The target is N-(5'-phosphoribosyl)anthranilate isomerase from Pseudomonadota.

Target sequence: MSTRVKICGLTRSEDVSAAVGCGADAVGFVFFEPSPRSVTVDHAVALAREVPAFVSAVGLFVNPQPDFVNEVLNRVPLDLLQFHGDESPEFCRSFGRRWIKAVRVREEGQIEQAFSDYQGASGLLVDAWAPDKFGGTGQSFNWDLIPARRSMPLILAGGLSSANVADAVTRVKPWAVDVSGGVERSKGIKDIQKISDFIKEVHRVCKTD

Starting minibinder: MKDKDRALSREEIRKFMREYIEENGEDVDDEQLEPMVKFLKRMGMTEEELIENAPDLFIIFIHI

Here is the predicted structure of the unmutated complex.
């Protein structure tokens, strides 16, 4: 079983084309104004219409008002909602559309609790990035806190790039990986070669698994 | 000012976020940071709240 790939934070038609053409299983659009990757609803209508069959169009929200989520759902042809804030399970369930919940890994037991709390989700997205405790310039990851037993598909996110995704897939064995900044030329602008390299690394490690 | 619970200025928020992002190994473009700064100013963020929420704000700015 191959690990799936989501490319998130798309803001341009050429970047949607690049992600799809390189073999992404899902693409993400950010509806949160403070993000450098945010899109307006009008812009997202145009971008999401370019997503072909068998690629999932995912809308990402952070603590949105319900009326805004409904506006997006009525206008943008999304397949899946991603809630990345402190949204309750009841809030997430209230829109009548498939959804995933994002959680940040801080300590043991959090992910197990989230599997229990967010029943009804189509998956749990886990951001494993952690601040570097020694004040260095490197990144650190809480992959060891991710349980082997999973009651729904686990999507691994947080600081992934072609340099680390093979290790991440080998160690975590996720249903999918999610990448945004690690395949960018600048924030909100993707780099097609980085997208290609990332997806090739995932496919490479899945073939040798 | 001695009140640690006061809402921060945009300049104070910008300085905090730039320093936090750079200390964690990422580049900062002030123009791209400005929407987040305006958002946090509108929320009335205090220094204590920024410190508490910094990892989540980093994830939003860098990963989302």
């Amino acid at each position: 079983m191959s690990t799936r790939v989501k490319i998130c934070g798309l803001t341009r038609s050429e970047d949607v084309s690049a992600a799809v053409g390189c073999g992404a299983d899902a693409v993400g659009f950010v509806f949160f104004e403070p993000s450098p990757r945010s899109v307006t609803v009008d812009h997202a209508v145009a971008l999401a219409r370019e997503v072909p069959a068998f690629v999932s169009a995912v809308g990402l929200f952070v603590n949105p008002q319900p009326d805004f989520v409904n506006e997006v759902l009525n206008r943008v042809p999304l397949d899946l909602l991603q809630f990345h804030g402190d949204e309750s399970p009841e809030f997430c369930r209230s829109f009548g559309r498939r959804w995933i919940k994002a959680v940040r890994v801080r300590e043991e037991g959090q992910i197990e609790q989230a599997f229990s709390d967010y029943q009804g989700a189509s998956g749990l997205l886990v951001d494993a990035w952690a601040p570097d405790k020694f004040g260095g310039t490197g990144q650190s990851f809480n992959w060891d806190l991710i349980p082997a037993r999973r009651s729904m598909p686990l999507i691994l996110a947080g600081g992934l790039s072609s340099a680390n995704v093979a290790d991440a897939v080998t160690r975590v064995k996720p249903w999918a990986v999610d990448v945004s900044g690690g395949v960018e030329r600048s924030k909100g602008i993707k780099d097609i070669q980085k997208i290609s390299d990332f997806i090739k690394e995932v496919h490479r490690v899945c073939k040798t698994d | 000012m001695k009140d640690k619970d006061r809402a921060l200025s945009r300049e104070e928020i910008r300085k905090f976020m730039r320093e936090y992002i750079e200390e964690n190994g990422e580049d900062v473009d002030d123009e791209q940071l400005e929407p987040m700064v305006k958002f946090l100013k509108r929320m009335g963020m205090t220094e204590e709240e920024l410190i508490e929420n910094a990892p989540d704000l980093f994830i939003i700015f860098i990963h989302i």

All structures and outcomes here come from computed predictions, not from measurements of binding.

The first trial combines Q32->E, F39->V, R42->H and F61->E, and predicted binding falls far below that of the starting design. In the binder's second helix, V39 still touches the target's P34 but no longer reaches its F32, while E32 loses a hydrogen bond to the target's K187 backbone. In the third helix, E61 stops packing against that lysine. Removing two aromatic rings probably costs nonpolar contact, and the starting design remains the best so far.

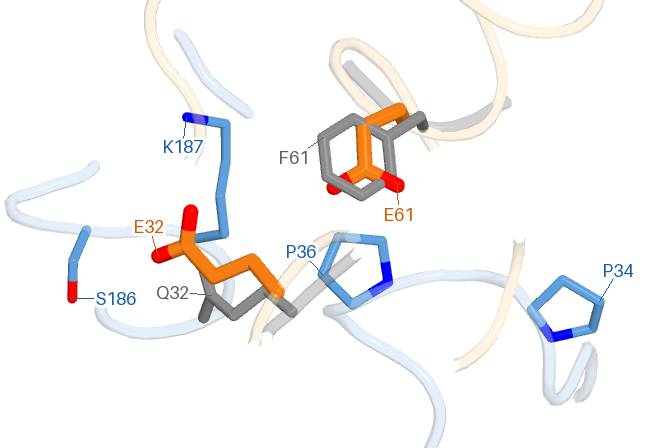
F61->E and Q32->E near the target's P34, P36 and K187, with old side chains gray, new ones orange and target residues blue. Only one of the repeated predictions is pictured each time, with dashes for its possible hydrogen bonds; the text goes by what most predictions agree on, which may be fewer bonds.

The next trial makes N24->H and P35->A. Predicted affinity is about unchanged. The pose shifts, and position 24 in the binder's first helix trades the target's W129 for F134, while A35 lies against the target's E33 and P34. The binder's K38 gains a salt bridge to E33, but contacts with the target's K187 are lost. These exchanges seem to cancel, and neither mutation is kept.

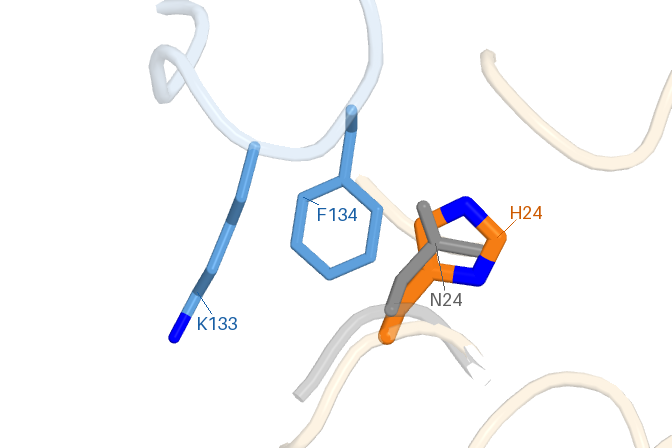
N24->H near the target's K133 and F134, with the old binder laid onto the new pose.

With P55->D and I59->Y in place, the binder is predicted to outbind the best design so far. Tyrosine, in the third helix, preserves isoleucine's packing against the target's R104, D127 and W129 and adds a hydrogen bond to D127. A ring tipped with a hydroxyl suits such a partly aromatic, partly charged patch. The binder's D55 only grazes the target, so tyrosine is the likelier contributor, though the pose also shifts. Both mutations are carried forward.

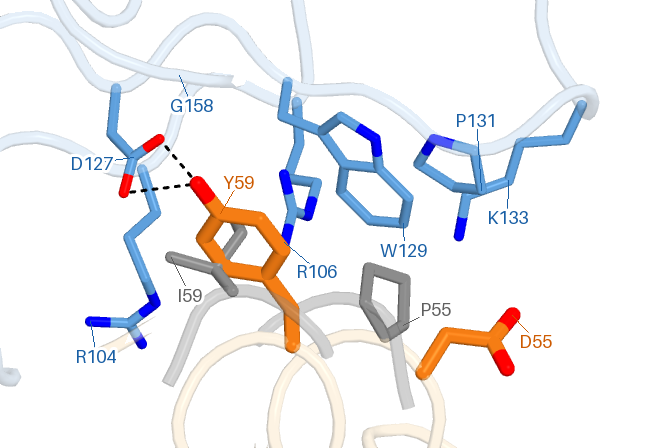
I59->Y and P55->D with the target's R104, D127, W129 and K133.

For R42->E with Y59->F, the prediction is that binding is sharply down. Phenylalanine packs against the same target residues as tyrosine but has no hydroxyl to offer D127. The binder's R42 had been hydrogen bonding to the target's N63 backbone and resting on Q65, whereas E42 makes no lasting contact. Either loss could matter, and the pair is discarded.

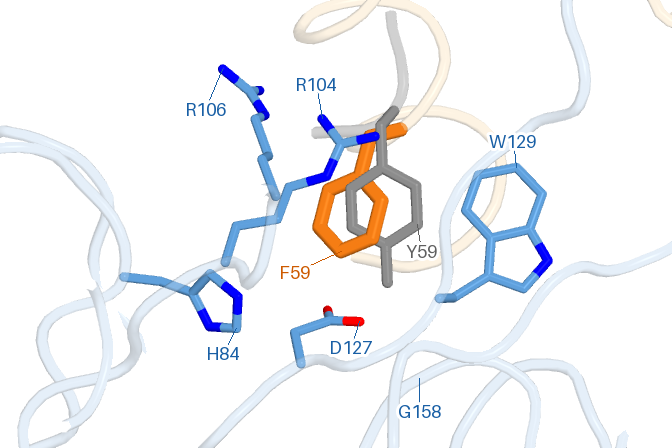
Y59->F with the target's R104, D127 and W129.

The following trial brings in P35->A, D56->E and I64->V. Predicted affinity improves. The longer E56, in the third helix, retains salt bridges to the target's R104 and R106 and extends its packing to R104 and W129. At the binder's C-terminus, V64 still sits against the target's L60 and H84, and its backbone now hydrogen bonds to R37 as well as S35. A35 touches the same residues as proline did. Extra reach at 56 and a closer fit at 64 may both help, and all three mutations stay.

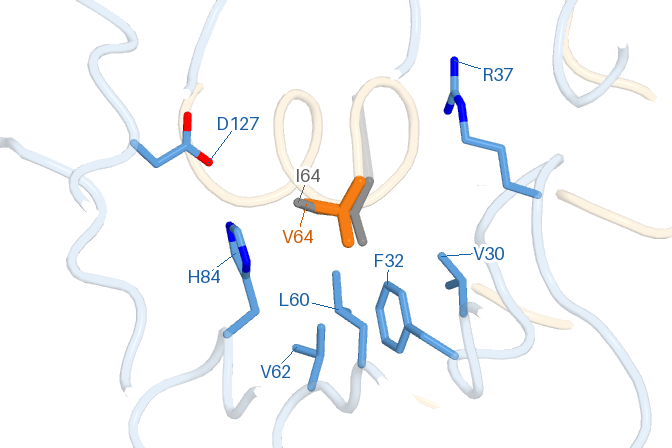
I64->V with the target's R37, L60 and H84.

Carrying R42->K, M43->K and V64->Q, the binder is expected to fall far short of the best design so far. Lysine at 42 does not reproduce arginine's hold on the target's N63 and Q65, and K43 largely loses methionine's packing on N63. Q64 gains a hydrogen bond to the target's H84 but gives up L60 and the backbone bond to R37. Positive charge alone seems insufficient at 42, and a new polar bond does not rescue the set.

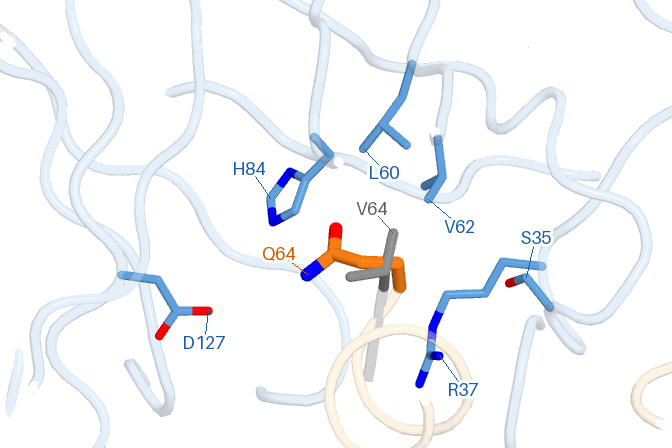
V64->Q with the target's S35, R37, L60 and H84.

The prediction for F39->E, R42->L and D55->K is much weaker binding. The binder's F39 spans the target's F32, P34, V62 and N63, but glutamate reaches only F32 and P34 and puts a charge on a mostly nonpolar surface. L42 loses arginine's contacts. K55 forms a salt bridge with the target's D132, which apparently cannot offset the losses along the second helix.

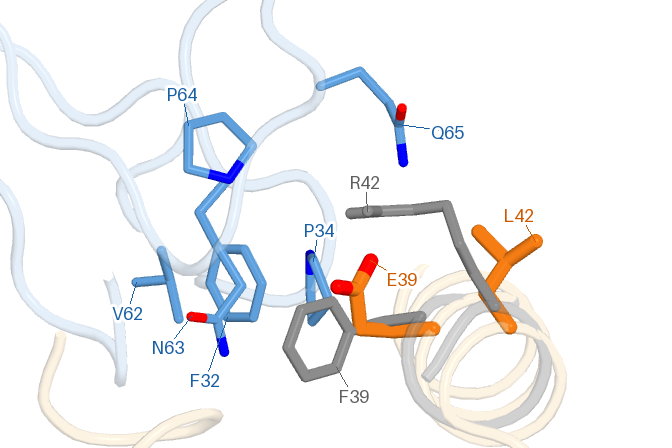
F39->E and R42->L with the target's F32, P34, V62, N63 and Q65.

Next come A35->G, F39->R and M43->Y. Predicted affinity worsens greatly. The variant cannot be placed reliably on the target, so its contacts offer no explanation. All three positions lie on the binding face of the second helix, where glycine could loosen the helix and arginine would replace a nonpolar ring with a charge.

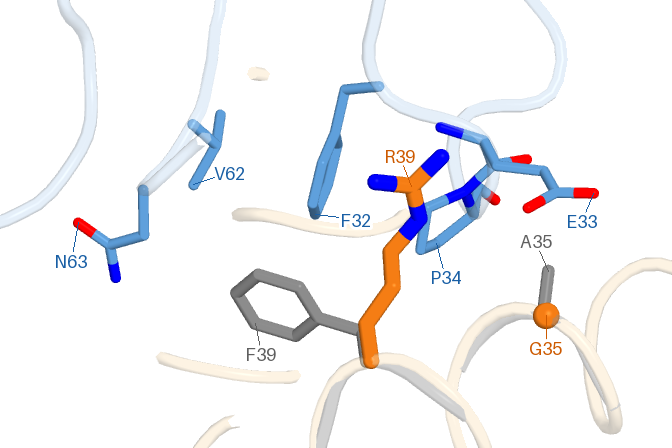
F39->R and A35->G near the target's F32, E33, P34 and V62, with the variant laid onto the earlier design's pose.

With E26->D, M43->Y and V64->L, the binder is predicted to do far worse than the best design so far. Shortening the acid at 26, in a binder loop, breaks its salt bridge to the target's K187. L64 loses the target's L60 and the backbone bond to R37, as glutamine did, suggesting that shape matters here as well as hydrophobicity. Y43 adds a hydrogen bond to the target's N63 backbone, but the set is dropped.

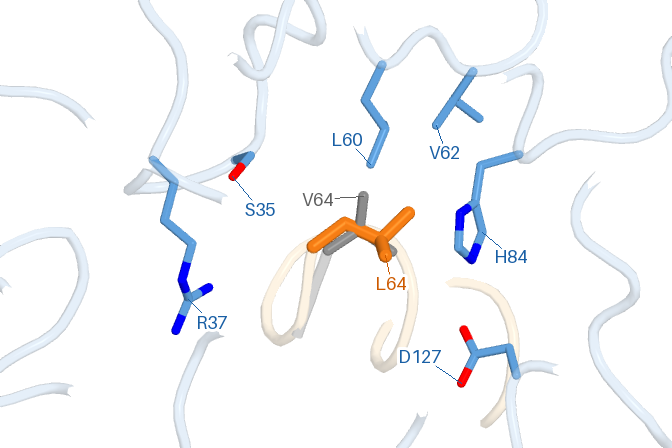
V64->L with the target's S35, R37, L60 and H84.

For F39->L and I62->V, computed binding is steeply down. V62 keeps the binder's backbone hydrogen bond to the target's R37. L39, however, no longer reaches the target's V62 and N63, and the binder's R42 and M43 also lose their grip on N63. The phenyl ring may help seat this whole stretch of helix.

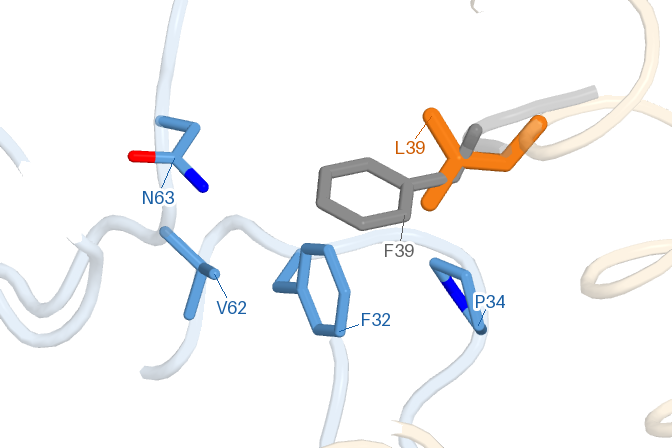
F39->L with the target's F32, P34, V62 and N63.

Another trial pairs F39->M with H63->A. Predicted affinity is much reduced. Methionine, like leucine, covers only the target's F32 and P34, while the binder's position 63 has little contact before or after. The pose shifts, and the binder's K38 loses its salt bridge to the target's E33. A flexible chain seems a poor substitute for the broad ring, although the second mutation may contribute.

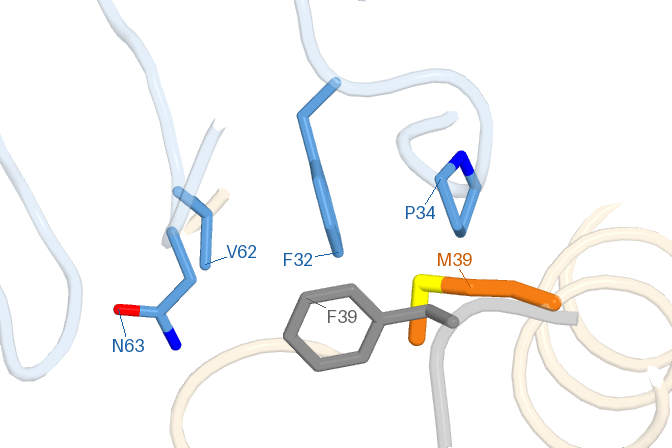
F39->M with the target's F32, P34, V62 and N63.

With D55->I, E56->K and Y59->L, the modelled binder greatly underperforms the best design so far. Reversing the charge at 56 exchanges salt bridges with the target's R104 and R106 for one with D86. L59 still packs but cannot hydrogen bond to the target's D127, and the pose shifts. I55 finds the target's R104 and P131, yet added packing does not appear to replace the lost polar pairings.

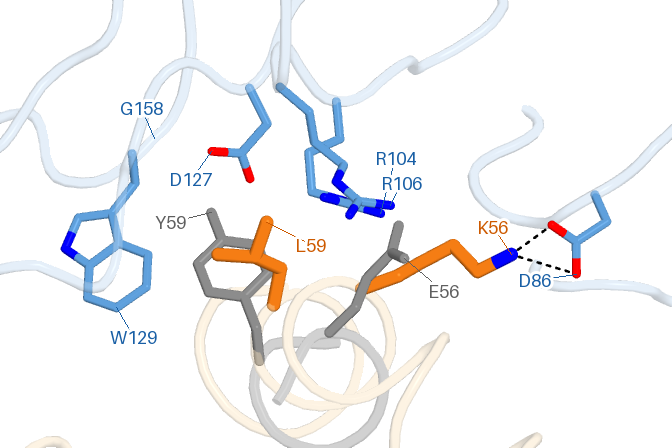
Y59->L and E56->K with the target's D86, R104, R106, D127 and W129.

The call for A35->L, M43->L, N53->F and D55->S is a large drop in predicted binding. L35 touches the target's E33 and P34 just as alanine does, L43 pulls away from the target's N63, and neither F53 nor S55 engages steadily. The binder's V64 also loses its backbone bond to the target's R37. These modest changes do not readily account for so large a fall.

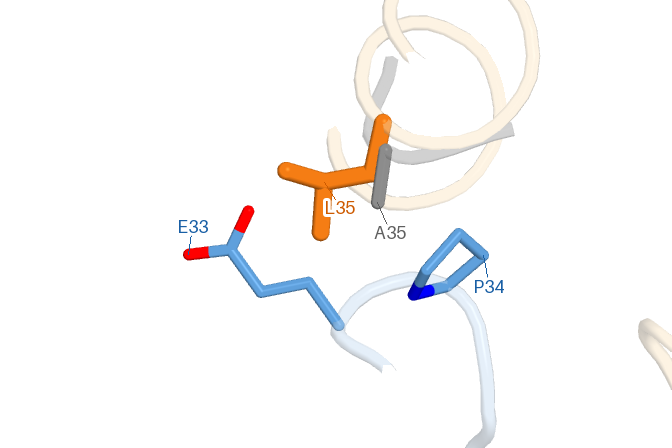
A35->L with the target's E33 and P34.

The next mutations are D55->L and H63->M. Predicted affinity worsens, though more moderately. L55 packs against the target's W129 and P131, but the binder's neighboring E56 loses its own contact with W129. M63, like histidine, only brushes the target's R37. The leucine may simply displace a useful contact, and the pair is not kept.

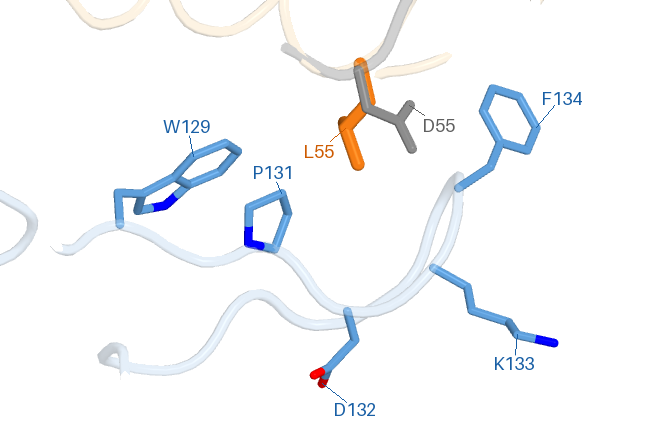
D55->L with the target's W129 and P131.

With Q32->R, M45->Y, N53->R and H63->N, the binder is predicted to surpass the best design so far. R32 retains glutamine's hydrogen bond to the target's P34 backbone and adds packing on P36. In the third helix, position 53 goes from no stable contact to a salt bridge with the target's D86, despite the like charge of the target's R104 nearby. The binder's Y45 and N63 remain marginal. The arginines are the plausible contributors, though neither is tested alone, and all four mutations are kept.

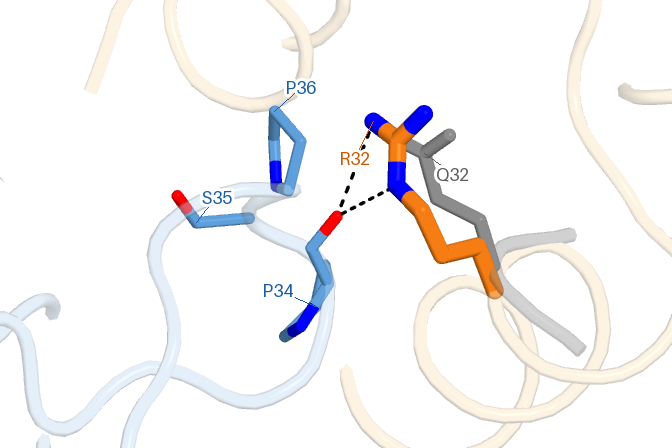
Q32->R with the target's P34, S35 and P36.

For R32->K and D55->E, predicted binding is essentially flat. K32 exchanges arginine's contacts for hydrogen bonds to the target's S38 and the backbone of E33 and S35, and E55 settles against the target's W129. Either long, flexible donor seems able to serve at 32. The best design so far is unchanged.

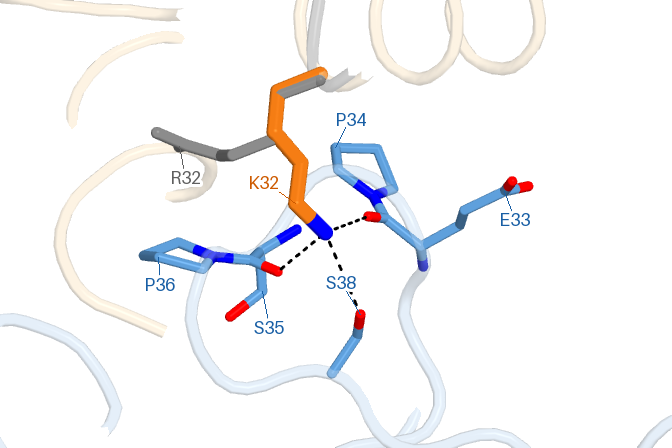
R32->K with the target's E33, P34, S35, P36 and S38.

The mutations R32->H and F61->Y follow. Predicted affinity falls sharply. H32 packs against the target's P34 and P36 but loses the backbone hydrogen bond. Y61 keeps the target's P34 but loses F32, perhaps because the added hydroxyl fits poorly on this nonpolar surface. The two effects cannot be separated, and neither mutation is retained.

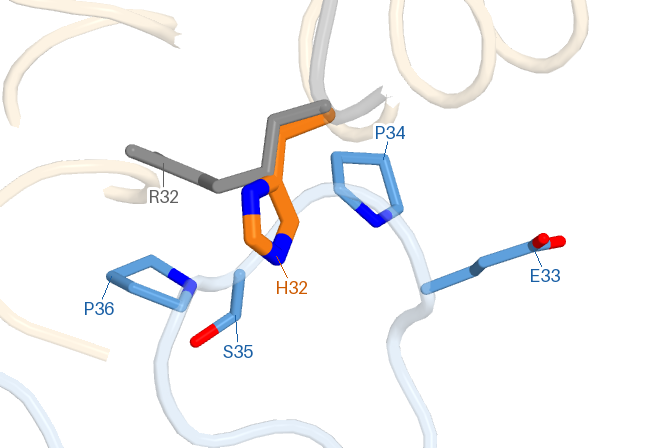
R32->H with the target's E33, P34, S35 and P36.

The best design overall carries Q32->R, P35->A, M45->Y, N53->R, P55->D, D56->E, I59->Y, H63->N and I64->V. It is predicted to bind far better than the starting design, with a confidently modelled interface.

Final sequence: MKDKDRALSREEIRKFMREYIEENGEDVDDERLEAMVKFLKRMGYTEEELIERADELFYIFINV

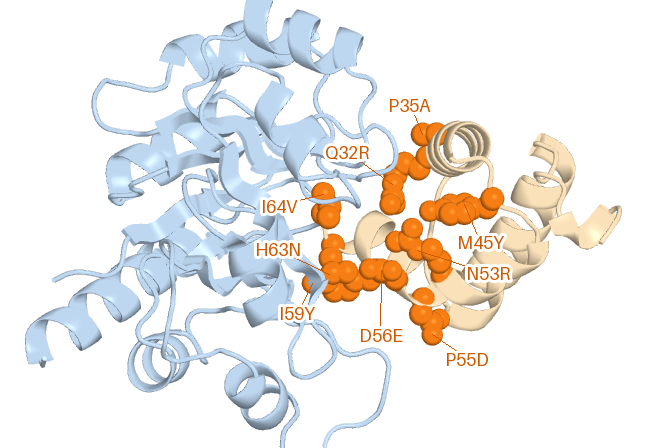
The whole final complex, with the target pale blue, the binder pale orange and side chains that differ from the start as orange spheres.

The predictions favor a binder that covers the target's nonpolar surface around F32, P34 and V62 with phenylalanines at 39 and 61, alongside I60 and a small alanine at 35. Around this patch, they favor arginine at 42 and methionine at 43 against the target's N63, and arginine or lysine at 32 to reach the backbone near the target's P34. The third helix does best with tyrosine at 59, which both packs and hydrogen bonds to the target's D127, and an acid at 56 facing the target's R104. The binder's R53, K38 and E26 pair with the target's D86, E33 and K187, respectively. A compact valine at 64 fits against the target's L60 and H84 while the binder's terminal backbone bonds to S35 and R37.

The predictions disfavor replacing F39 or R42, removing the hydroxyl at 59, reversing the charge at 56, and placing leucine or glutamine at 64. Hydrophobic side chains at 55 add contacts without an evident benefit. Since every trial changes several residues, these preferences are inferences, firmest where different substitutions at one position point the same way.